A phenylalanine on a strand of the target, a MaoC-like domain-containing protein from Betaproteobacteria, lay at the center of the site addressed by a 63-residue minibinder. All structures were predicted and all binding outcomes inferred from them; nothing was measured.

Target sequence: MYPKKNDRYVAAIAGATQKDVNAFGALHGTTGRTHTDPEYAQQHFGGVIVQGALVMAPVMDLCDAILGDAWYQNSEIETKFVAFTRLGDVVTVTIDVQESSPSALQLGYTCTLPDGKVVQAGTITHTPG

Starting binder: MPKSQLEELAELAKEKGFVLKIDIPPEYEEEFEEELRESGYKDWDDFFRVMRERGIKVERVRR

Predicted starting complex, target first:
Amino acid sequence: MYPKKNDRYVAAIAGATQKDVNAFGALHGTTGRTHTDPEYAQQHFGGVIVQGALVMAPVMDLCDAILGDAWYQNSEIETKFVAFTRLGDVVTVTIDVQESSPSALQLGYTCTLPDGKVVQAGTITHTPG
Amino acid sequence: MPKSQLEELAELAKEKGFVLKIDIPPEYEEEFEEELRESGYKDWDDFFRVMRERGIKVERVRR
């Protein structure tokens, strides 16, 4: 129920296709060439970049499952863009409970590729209502 | 103009009601600033100023 210190939650998410990135961009406004133009992205960024919010979605989905869908209230999310996520990258999200009390919760998360490379990482600090 | 991915995260923070802190490693600062310019922001300072003016609780982590 309520997360305890050292609890761990893990999910693996299938790699995004160009179609997925284009559809996400059309819905959310992130339609820049870094996401939608493979030739431009290859020349300037070494390949198409998956939107950061698309990578963060499974982190937030896990938090919804752990804490219920009102957790965003009274929360601070720190996110570090450690490296770019590319098309086809399978991402594993790991959330570790770093601190847990009736009045405060701190989660650490990482988003990693199969070879162990971190692409995104951060913390979520939540004050239960 | 296309929305930057940083702008999208900032807007999500406002929509959902959380505080967002963004940490960009030095080796990627120029690439993210280029994306911000493509979205109509002059530079990092301009982006955070506009976010603040819009009432969005977003900050850059300083290291």
């Amino acid at each position: 129920m309520y997360p305890k210190k050292n609890d761990r939650y893990v999910a693996a998410i299938a790699g995004a296709t160009q179609k997925d990135v284009n559809a996400f961009g059309a819905l959310h406004g992130t339609t820049g060439r870094t996401h939608t133009d493979p030739e431009y992205a290859q020349q300037h960024f070494g390949g198409v970049i998956v939107q950061g919010a698309l990578v963060m979605a499974p982190v937030m989905d896990l938090c919804d499952a752990i804490l219920g869908d009102a957790w965003y209230q009274n929360s601070e999310i720190e996110t570090k863009f450690v490296a770019f996520t590319r098309l086809g990258d399978v991402v594993t999200v790991t959330i570790d409970v770093q601190e847990s009390s009736p009045s405060a919760l701190q989660l650490g998360y990482t988003c990693t590729l199969p070879d162990g490379k971190v692409v995104q990482a951060g913390t979520i600090t939540h004050t239960p209502g | 103009m296309p929305k930057s991915q940083l702008e999208e995260l900032a807007e999500l923070a406002k929509e959902k009601g959380f505080v967002l802190k963004i940490d960009i490693p030095p080796e990627y600062e120029e690439e993210f600033e280029e994306e911000l310019r493509e979205s109509g922001y002059k530079d990092w300072d301009d982006f955070f100023r506009v976010m603040r003016e819009r009432g969005i609780k977003v900050e850059r982590v300083r290291r």

At the start, binder residues L6, L9, I22, I24, P25 and F32 surrounded that phenylalanine, target F81. The binder's first strand paired with the target backbone from S75 to F81, while its first two helices reached the region between target F24 and A53. Each mutant was made from and compared with the working design, the best so far, and only improvements were carried forward. Residues below belong to the binder unless assigned to the target.

V19I+Y28V altered a strand residue paired with target S75 and I77 and a loop tyrosine lying against target V82, A83 and F84. The substitutions were predicted to leave binding about as it was. I19 kept the pairing and V28 touched target F81 and F84, apparently an even exchange of nonpolar contacts.

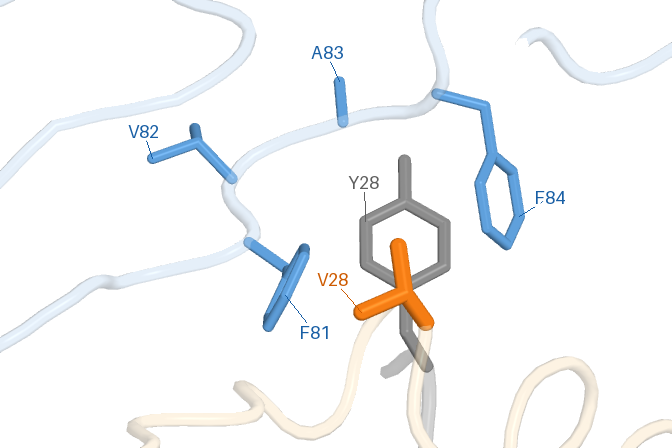
Y28V beside target F81, V82, A83 and F84, with the old side chain gray, the new one orange and target residues blue. In every panel, a dashed line is a polar contact in that particular model; the description keeps to bonds found in a majority of the models.

P2R+V19K replaced the proline resting on target T31 and G32, together with the strand valine. After this change, the predicted affinity was lower. K19 preserved the pairing, but R2 approached target R33, and E34 lost its hydrogen bond to target Y40. Repulsion between the arginines may have contributed.

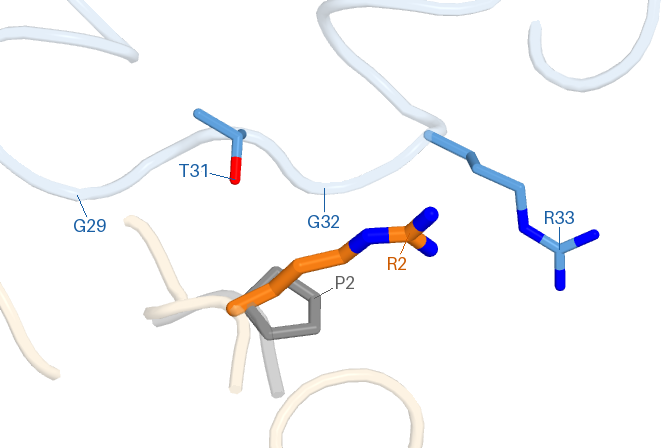
P2R with target G29, T31, G32 and R33.

S4L+F18M changed two loop residues: S4 grazed target T30, and F18 lay against target M60, Y72, S75 and I77. The mutant was modelled as far looser than the working design. It could not be placed reliably on the target, so no contacts were available to explain the loss.

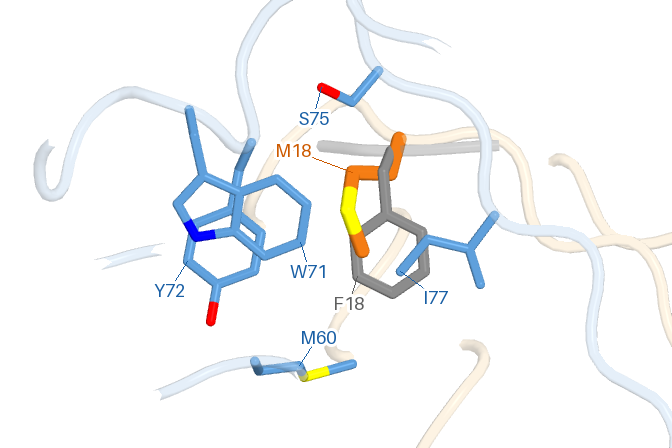
F18M with target M60, W71, Y72, S75 and I77.

F18V+L20I changed the same phenylalanine and a strand leucine in marginal contact with target I77 and T79. The pair was predicted to weaken binding greatly. I20 remained marginal, V18 no longer reached target M60, and L9 lost target A53. Valine may have been too small to stand in for the ring.

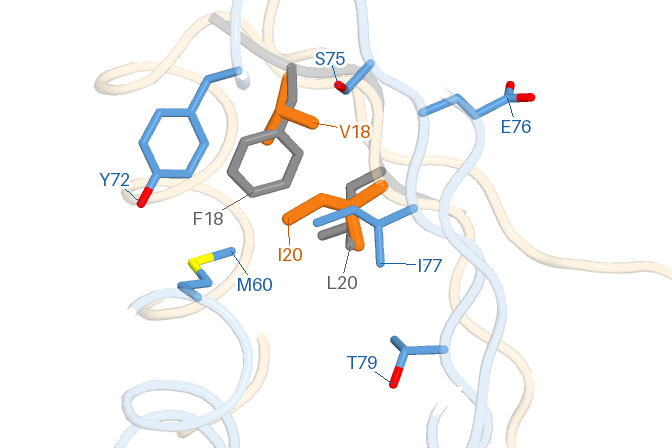
F18V and L20I with target M60, Y72, S75, I77 and T79.

S4Q+V19N replaced the serine near target T30 and the valine alongside target E76. Afterward, the computed affinity was much lower. Q4 hydrogen-bonded to target T34 and N19 stayed paired, but K3 lost its backbone hydrogen bond to target G29. A displaced N-terminal loop or asparagine's low strand propensity could have been responsible.

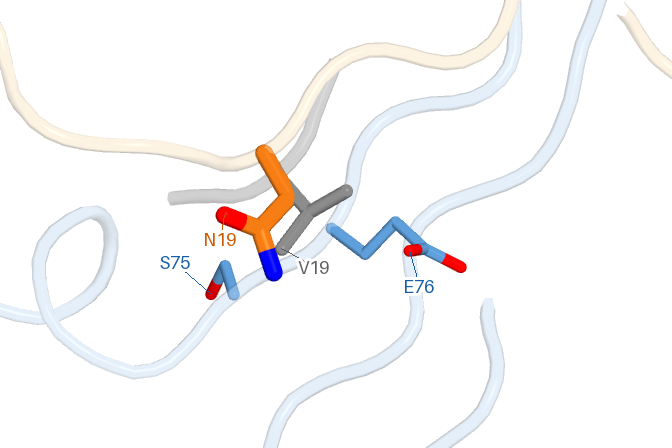
V19N with target S75 and E76.

I24V+Y28V shortened a strand residue touching target F81 and the tyrosine over target V82, A83 and F84. The mutant was predicted to bind more tightly and became the working design. Both valines touched target F81, V28 also met target A83 and F84, and E31 gained a hydrogen bond to target T34 and contact with target I49. Smaller side chains may have let the second helix settle closer, although Y28V had brought no gain alongside V19I.

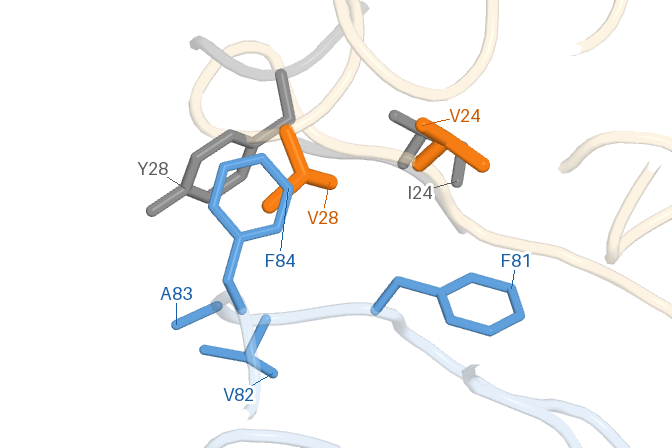
I24V and Y28V with target F81, V82, A83 and F84.

F18R+E27R put arginines in place of the ring beside target Y72 and a loop glutamate that skimmed target V82. The substitutions were predicted to weaken binding severely. No dependable binding geometry emerged; a charge at the largely nonpolar site of F18 was a plausible but unisolated cause.

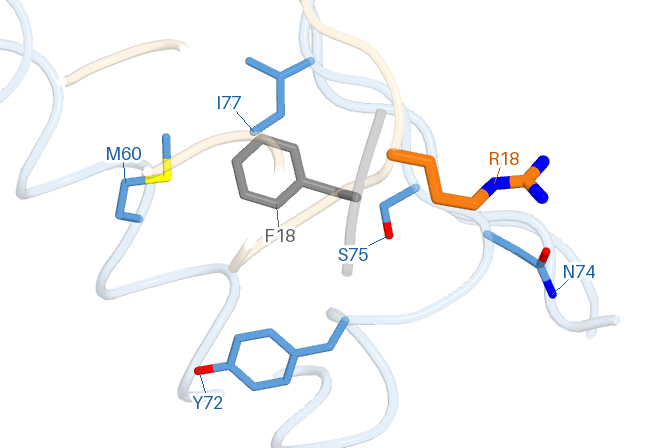
F18R with target M60, Y72, N74, S75 and I77.

K3P+E35F changed residues that hydrogen-bonded to the backbone of target G29 and to target H35, respectively. With both in place, the expected affinity was much lower. Both bonds disappeared, as did those from Q5 to target G52 and E8 to target H28. F35 lay against target T34 and F45, which apparently did not compensate. Proline lacks a backbone NH and restricts the chain, so it may have suited this loop poorly.

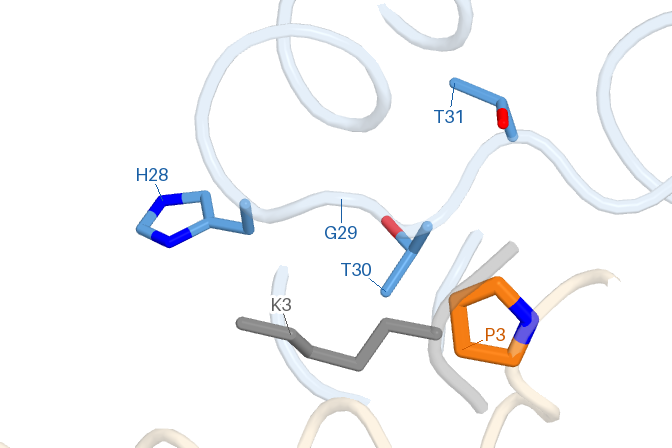
K3P with target H28, G29, T30 and T31.

E31I+E35L replaced second-helix glutamates hydrogen-bonded to target T34 and H35. The mutant was computed to be looser than the working design. Both new side chains touched target F45 and F84, but the hydrogen bonds were gone and V28 lost its contacts. Despite its aromatic residues, this patch appeared to favor some polar partners.

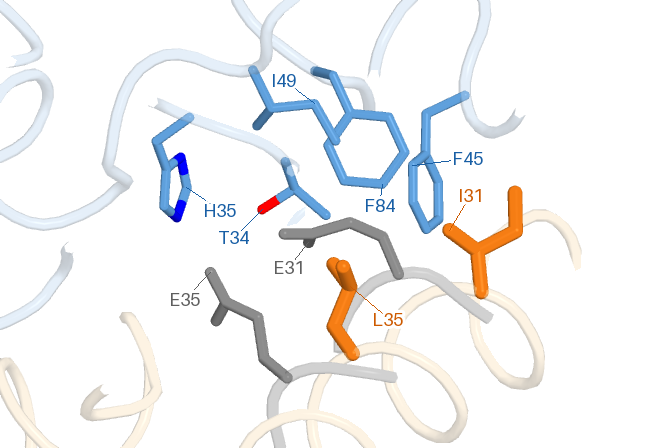
E31I and E35L with target T34, H35, F45, I49 and F84.

P2L+E34Y changed the proline on target T31 and G32 and a glutamate that formed a salt bridge with target R33, hydrogen-bonded to target Y40 and touched target F45. The pair was predicted to weaken binding greatly. L2 retained only target T31, and Y34 made just a hydrogen bond to target R33. Losing the charge pair probably contributed.

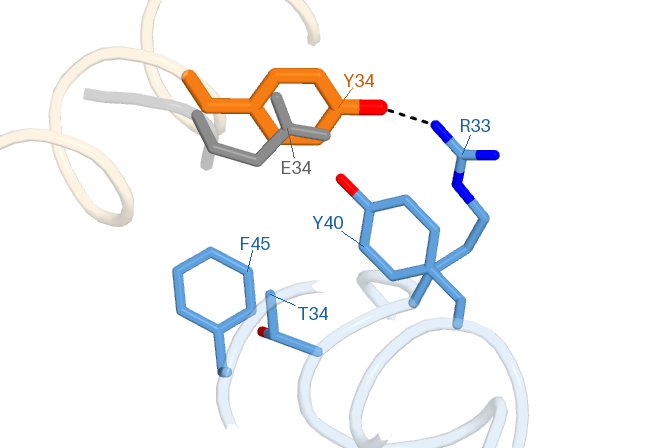
E34Y with target R33, T34, Y40 and F45.

E8I+E35R removed the glutamates hydrogen-bonded to target H28 and H35; E8 also touched target F24 and T30. After the exchange, the modelled affinity was far lower. I8 contacted target H28, T30 and A53, R35 met target T34, and V28 disengaged. Neither histidine bond survived, a likely part of the cost.

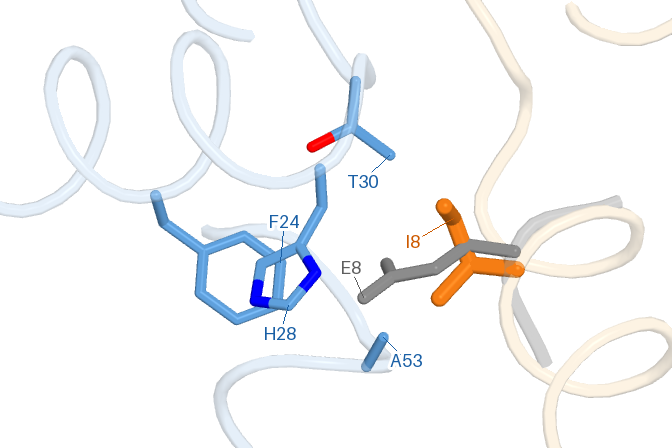
E8I with target F24, H28, T30 and A53.

K21A+E38V replaced residues salt-bridged to target E76 and R33, respectively. The mutant was predicted to be much looser than the working design. A21 kept its backbone bonds to target I77 and T79, but V38 only brushed target Y40, and V28 shifted to target V82. Strand pairing seemed unable to make up for the loss of both bridges.

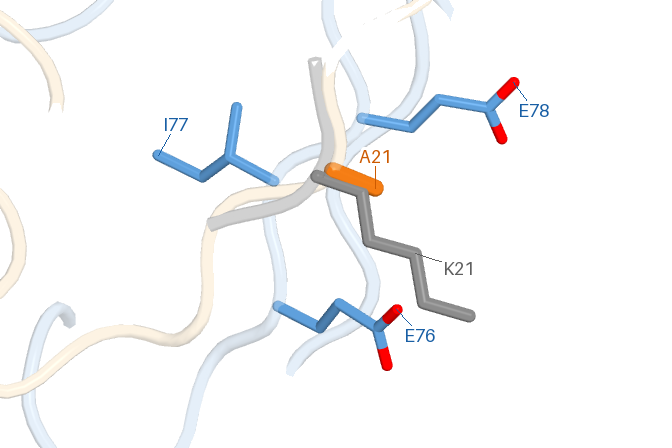
K21A with target E76, I77 and E78.

L20I+E31R changed the leucine near target I77 and T79 and the glutamate set among target T34, F45, I49 and F84. The substitutions were expected to weaken binding sharply. I20 touched target T79, while R31 lost the bond to target T34 and came close to target R86, suggesting charge repulsion. V28 again lost its contacts.

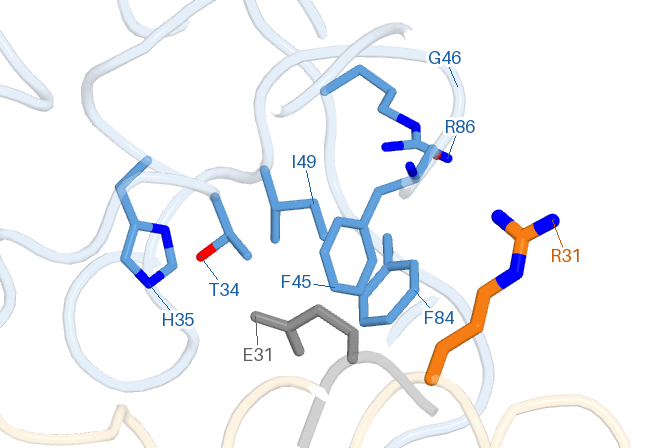
E31R with target T34, F45, I49, F84 and R86.

K3Q+F18V altered the lysine bonded to target G29 and the ring against target M60, Y72, S75 and I77. The predicted affinity was then much lower. Q3 preserved the lysine's contacts, whereas V18 again fell short of target M60. This pointed to the smaller side chain at position 18, though it was never tested alone.

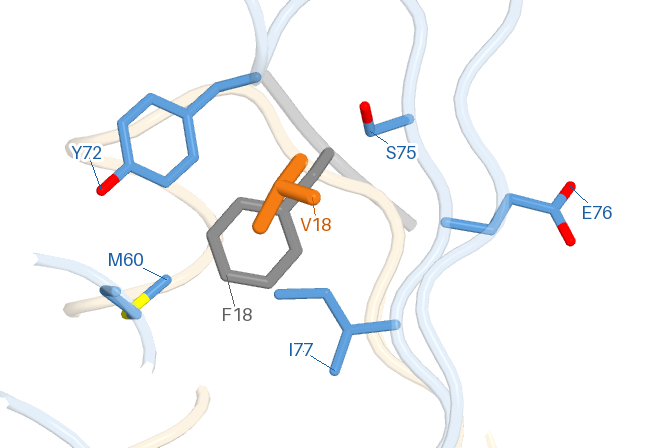
F18V with target M60, Y72, S75, E76 and I77.

Q5E+E35Q swapped an amide and an acid: Q5 had hydrogen-bonded to the backbone of target G52, and E35 to target H35. The mutant was modelled as tighter and became the working design. E5 kept its bond, added one to target H35 and touched target Q51, while Q35 receded. The histidine may have been better served by an acid on the first helix. F18 lost target M60 here, so that contact alone was unlikely to explain the F18V results.

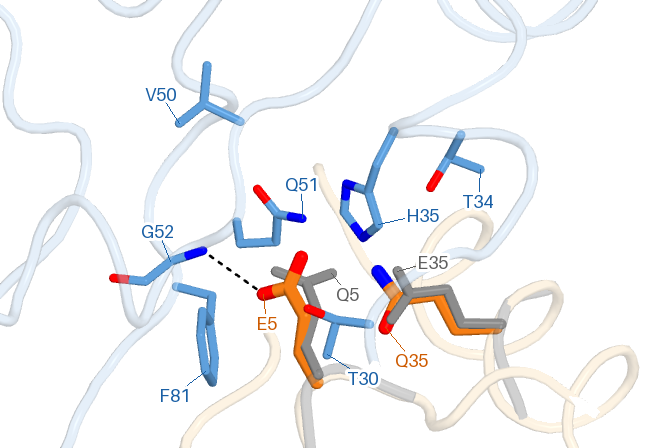
Q5E and E35Q with target T34, H35, Q51 and G52.

E31D+F32Y modified the glutamate bonded to target T34 and a ring touching target F81. The pair was predicted to leave binding essentially unchanged and was not retained. D31 and Y32 reproduced their predecessors' contacts, suggesting room for a shorter acid and an added hydroxyl.

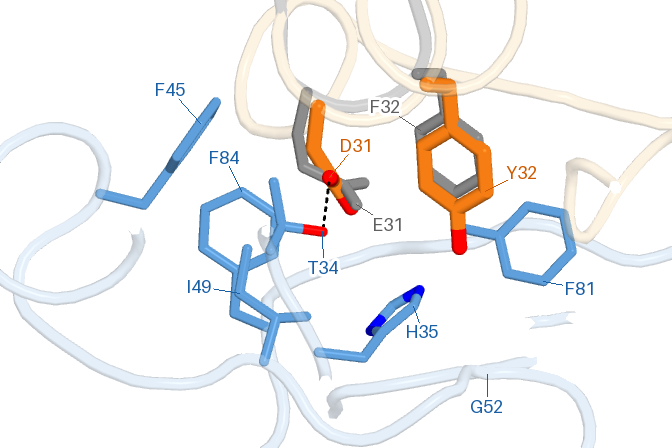
E31D and F32Y with target T34, F45, I49, F81 and F84.

K16G+V19K replaced a first-helix lysine leaning on target Y72 and the valine paired with target S75 and I77. After these substitutions, the computed affinity was far lower. The binder's placement was too uncertain to assign contacts. Glycine may have destabilized the helix, although V19K had also appeared in an earlier unfavorable mutant.

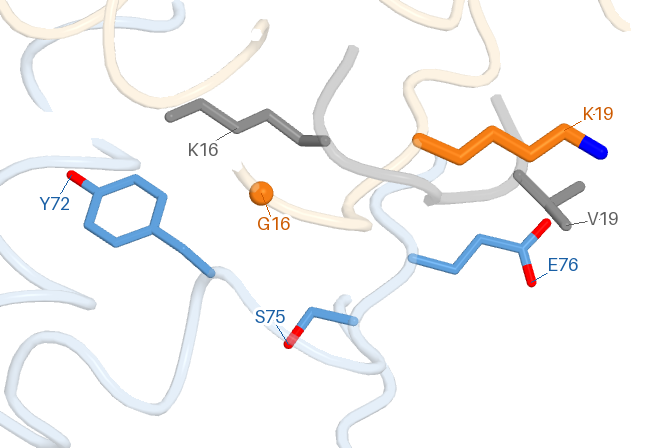
K16G and V19K with target Y72, S75 and E76.

F18W+E38H enlarged the ring on target Y72, S75 and I77 and replaced a glutamate bonded to the backbone of target R33. The mutant was predicted to be far looser than the working design. With no reliable complex, crowding by tryptophan could not be distinguished from loss of the acid.

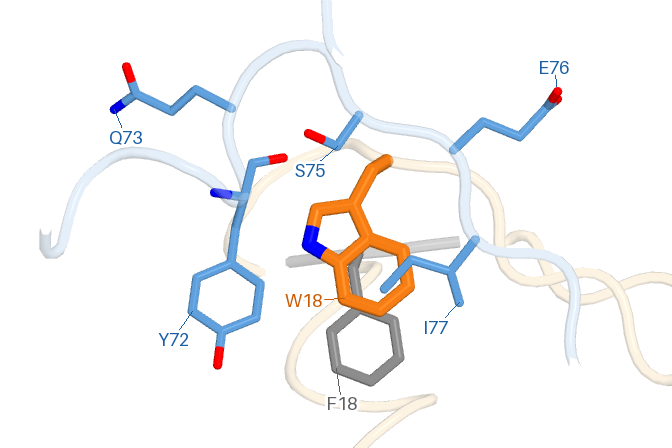
F18W with target Y72, Q73, S75, E76 and I77.

V19I+W44F changed the strand valine beside target E76 and a third-helix tryptophan that had no persistent target contact. The pair was predicted to strengthen binding and was kept. I19 made the same contacts as valine and F44 stayed off the interface, so the contacts explained little, although D23 no longer sat near the like-charged target E78. V19I had given no gain with Y28V, and neither substitution could be credited alone.

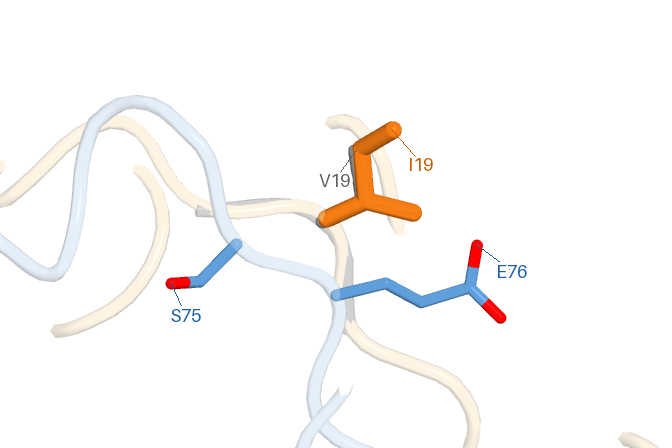
V19I with target S75 and E76.

This mutant, carrying Q5E+V19I+I24V+Y28V+E35Q+W44F, was the best overall. Its interface was modelled with confidence, and its predicted binding was far better than that of the starting design.

Final binder: MPKSELEELAELAKEKGFILKIDVPPEVEEEFEEQLRESGYKDFDDFFRVMRERGIKVERVRR

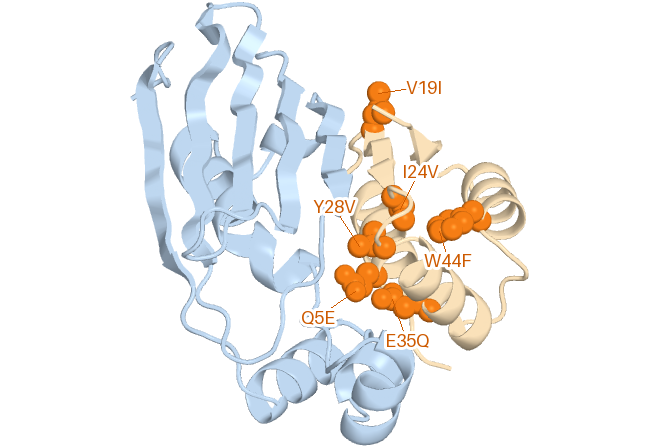
The final complex, with the target pale blue, the binder pale orange and side chains that differ from the start as orange spheres.

Overall, the predictions favored a binder strand pairing with target S75 to F81 through positions 19, 21 and 23, with a β-branched hydrophobic residue at 19 and lysine at 21 opposite target E76. They favored nonpolar cover for target F81 from L6, L9, I22, P25 and an aromatic residue at 32, valines together at 24 and 28, and phenylalanine at 18 against target Y72, S75 and I77. On the polar side, the preferred design placed acids at 5 and 8 for target H35 and H28, at 31 for target T34, and at 34 and 38 for target R33. It also had a neutral amide at 35 and kept the backbone bond from position 3 to target G29.

The predictions disfavored every mutant that replaced F18, brought arginine near target R33 or R86, or exchanged interface acids for hydrophobic or aromatic residues. The same held for those with proline at 3, glycine at 16, or lysine or asparagine at 19. Because substitutions always came in pairs, these preferences were best supported where several mutants agreed.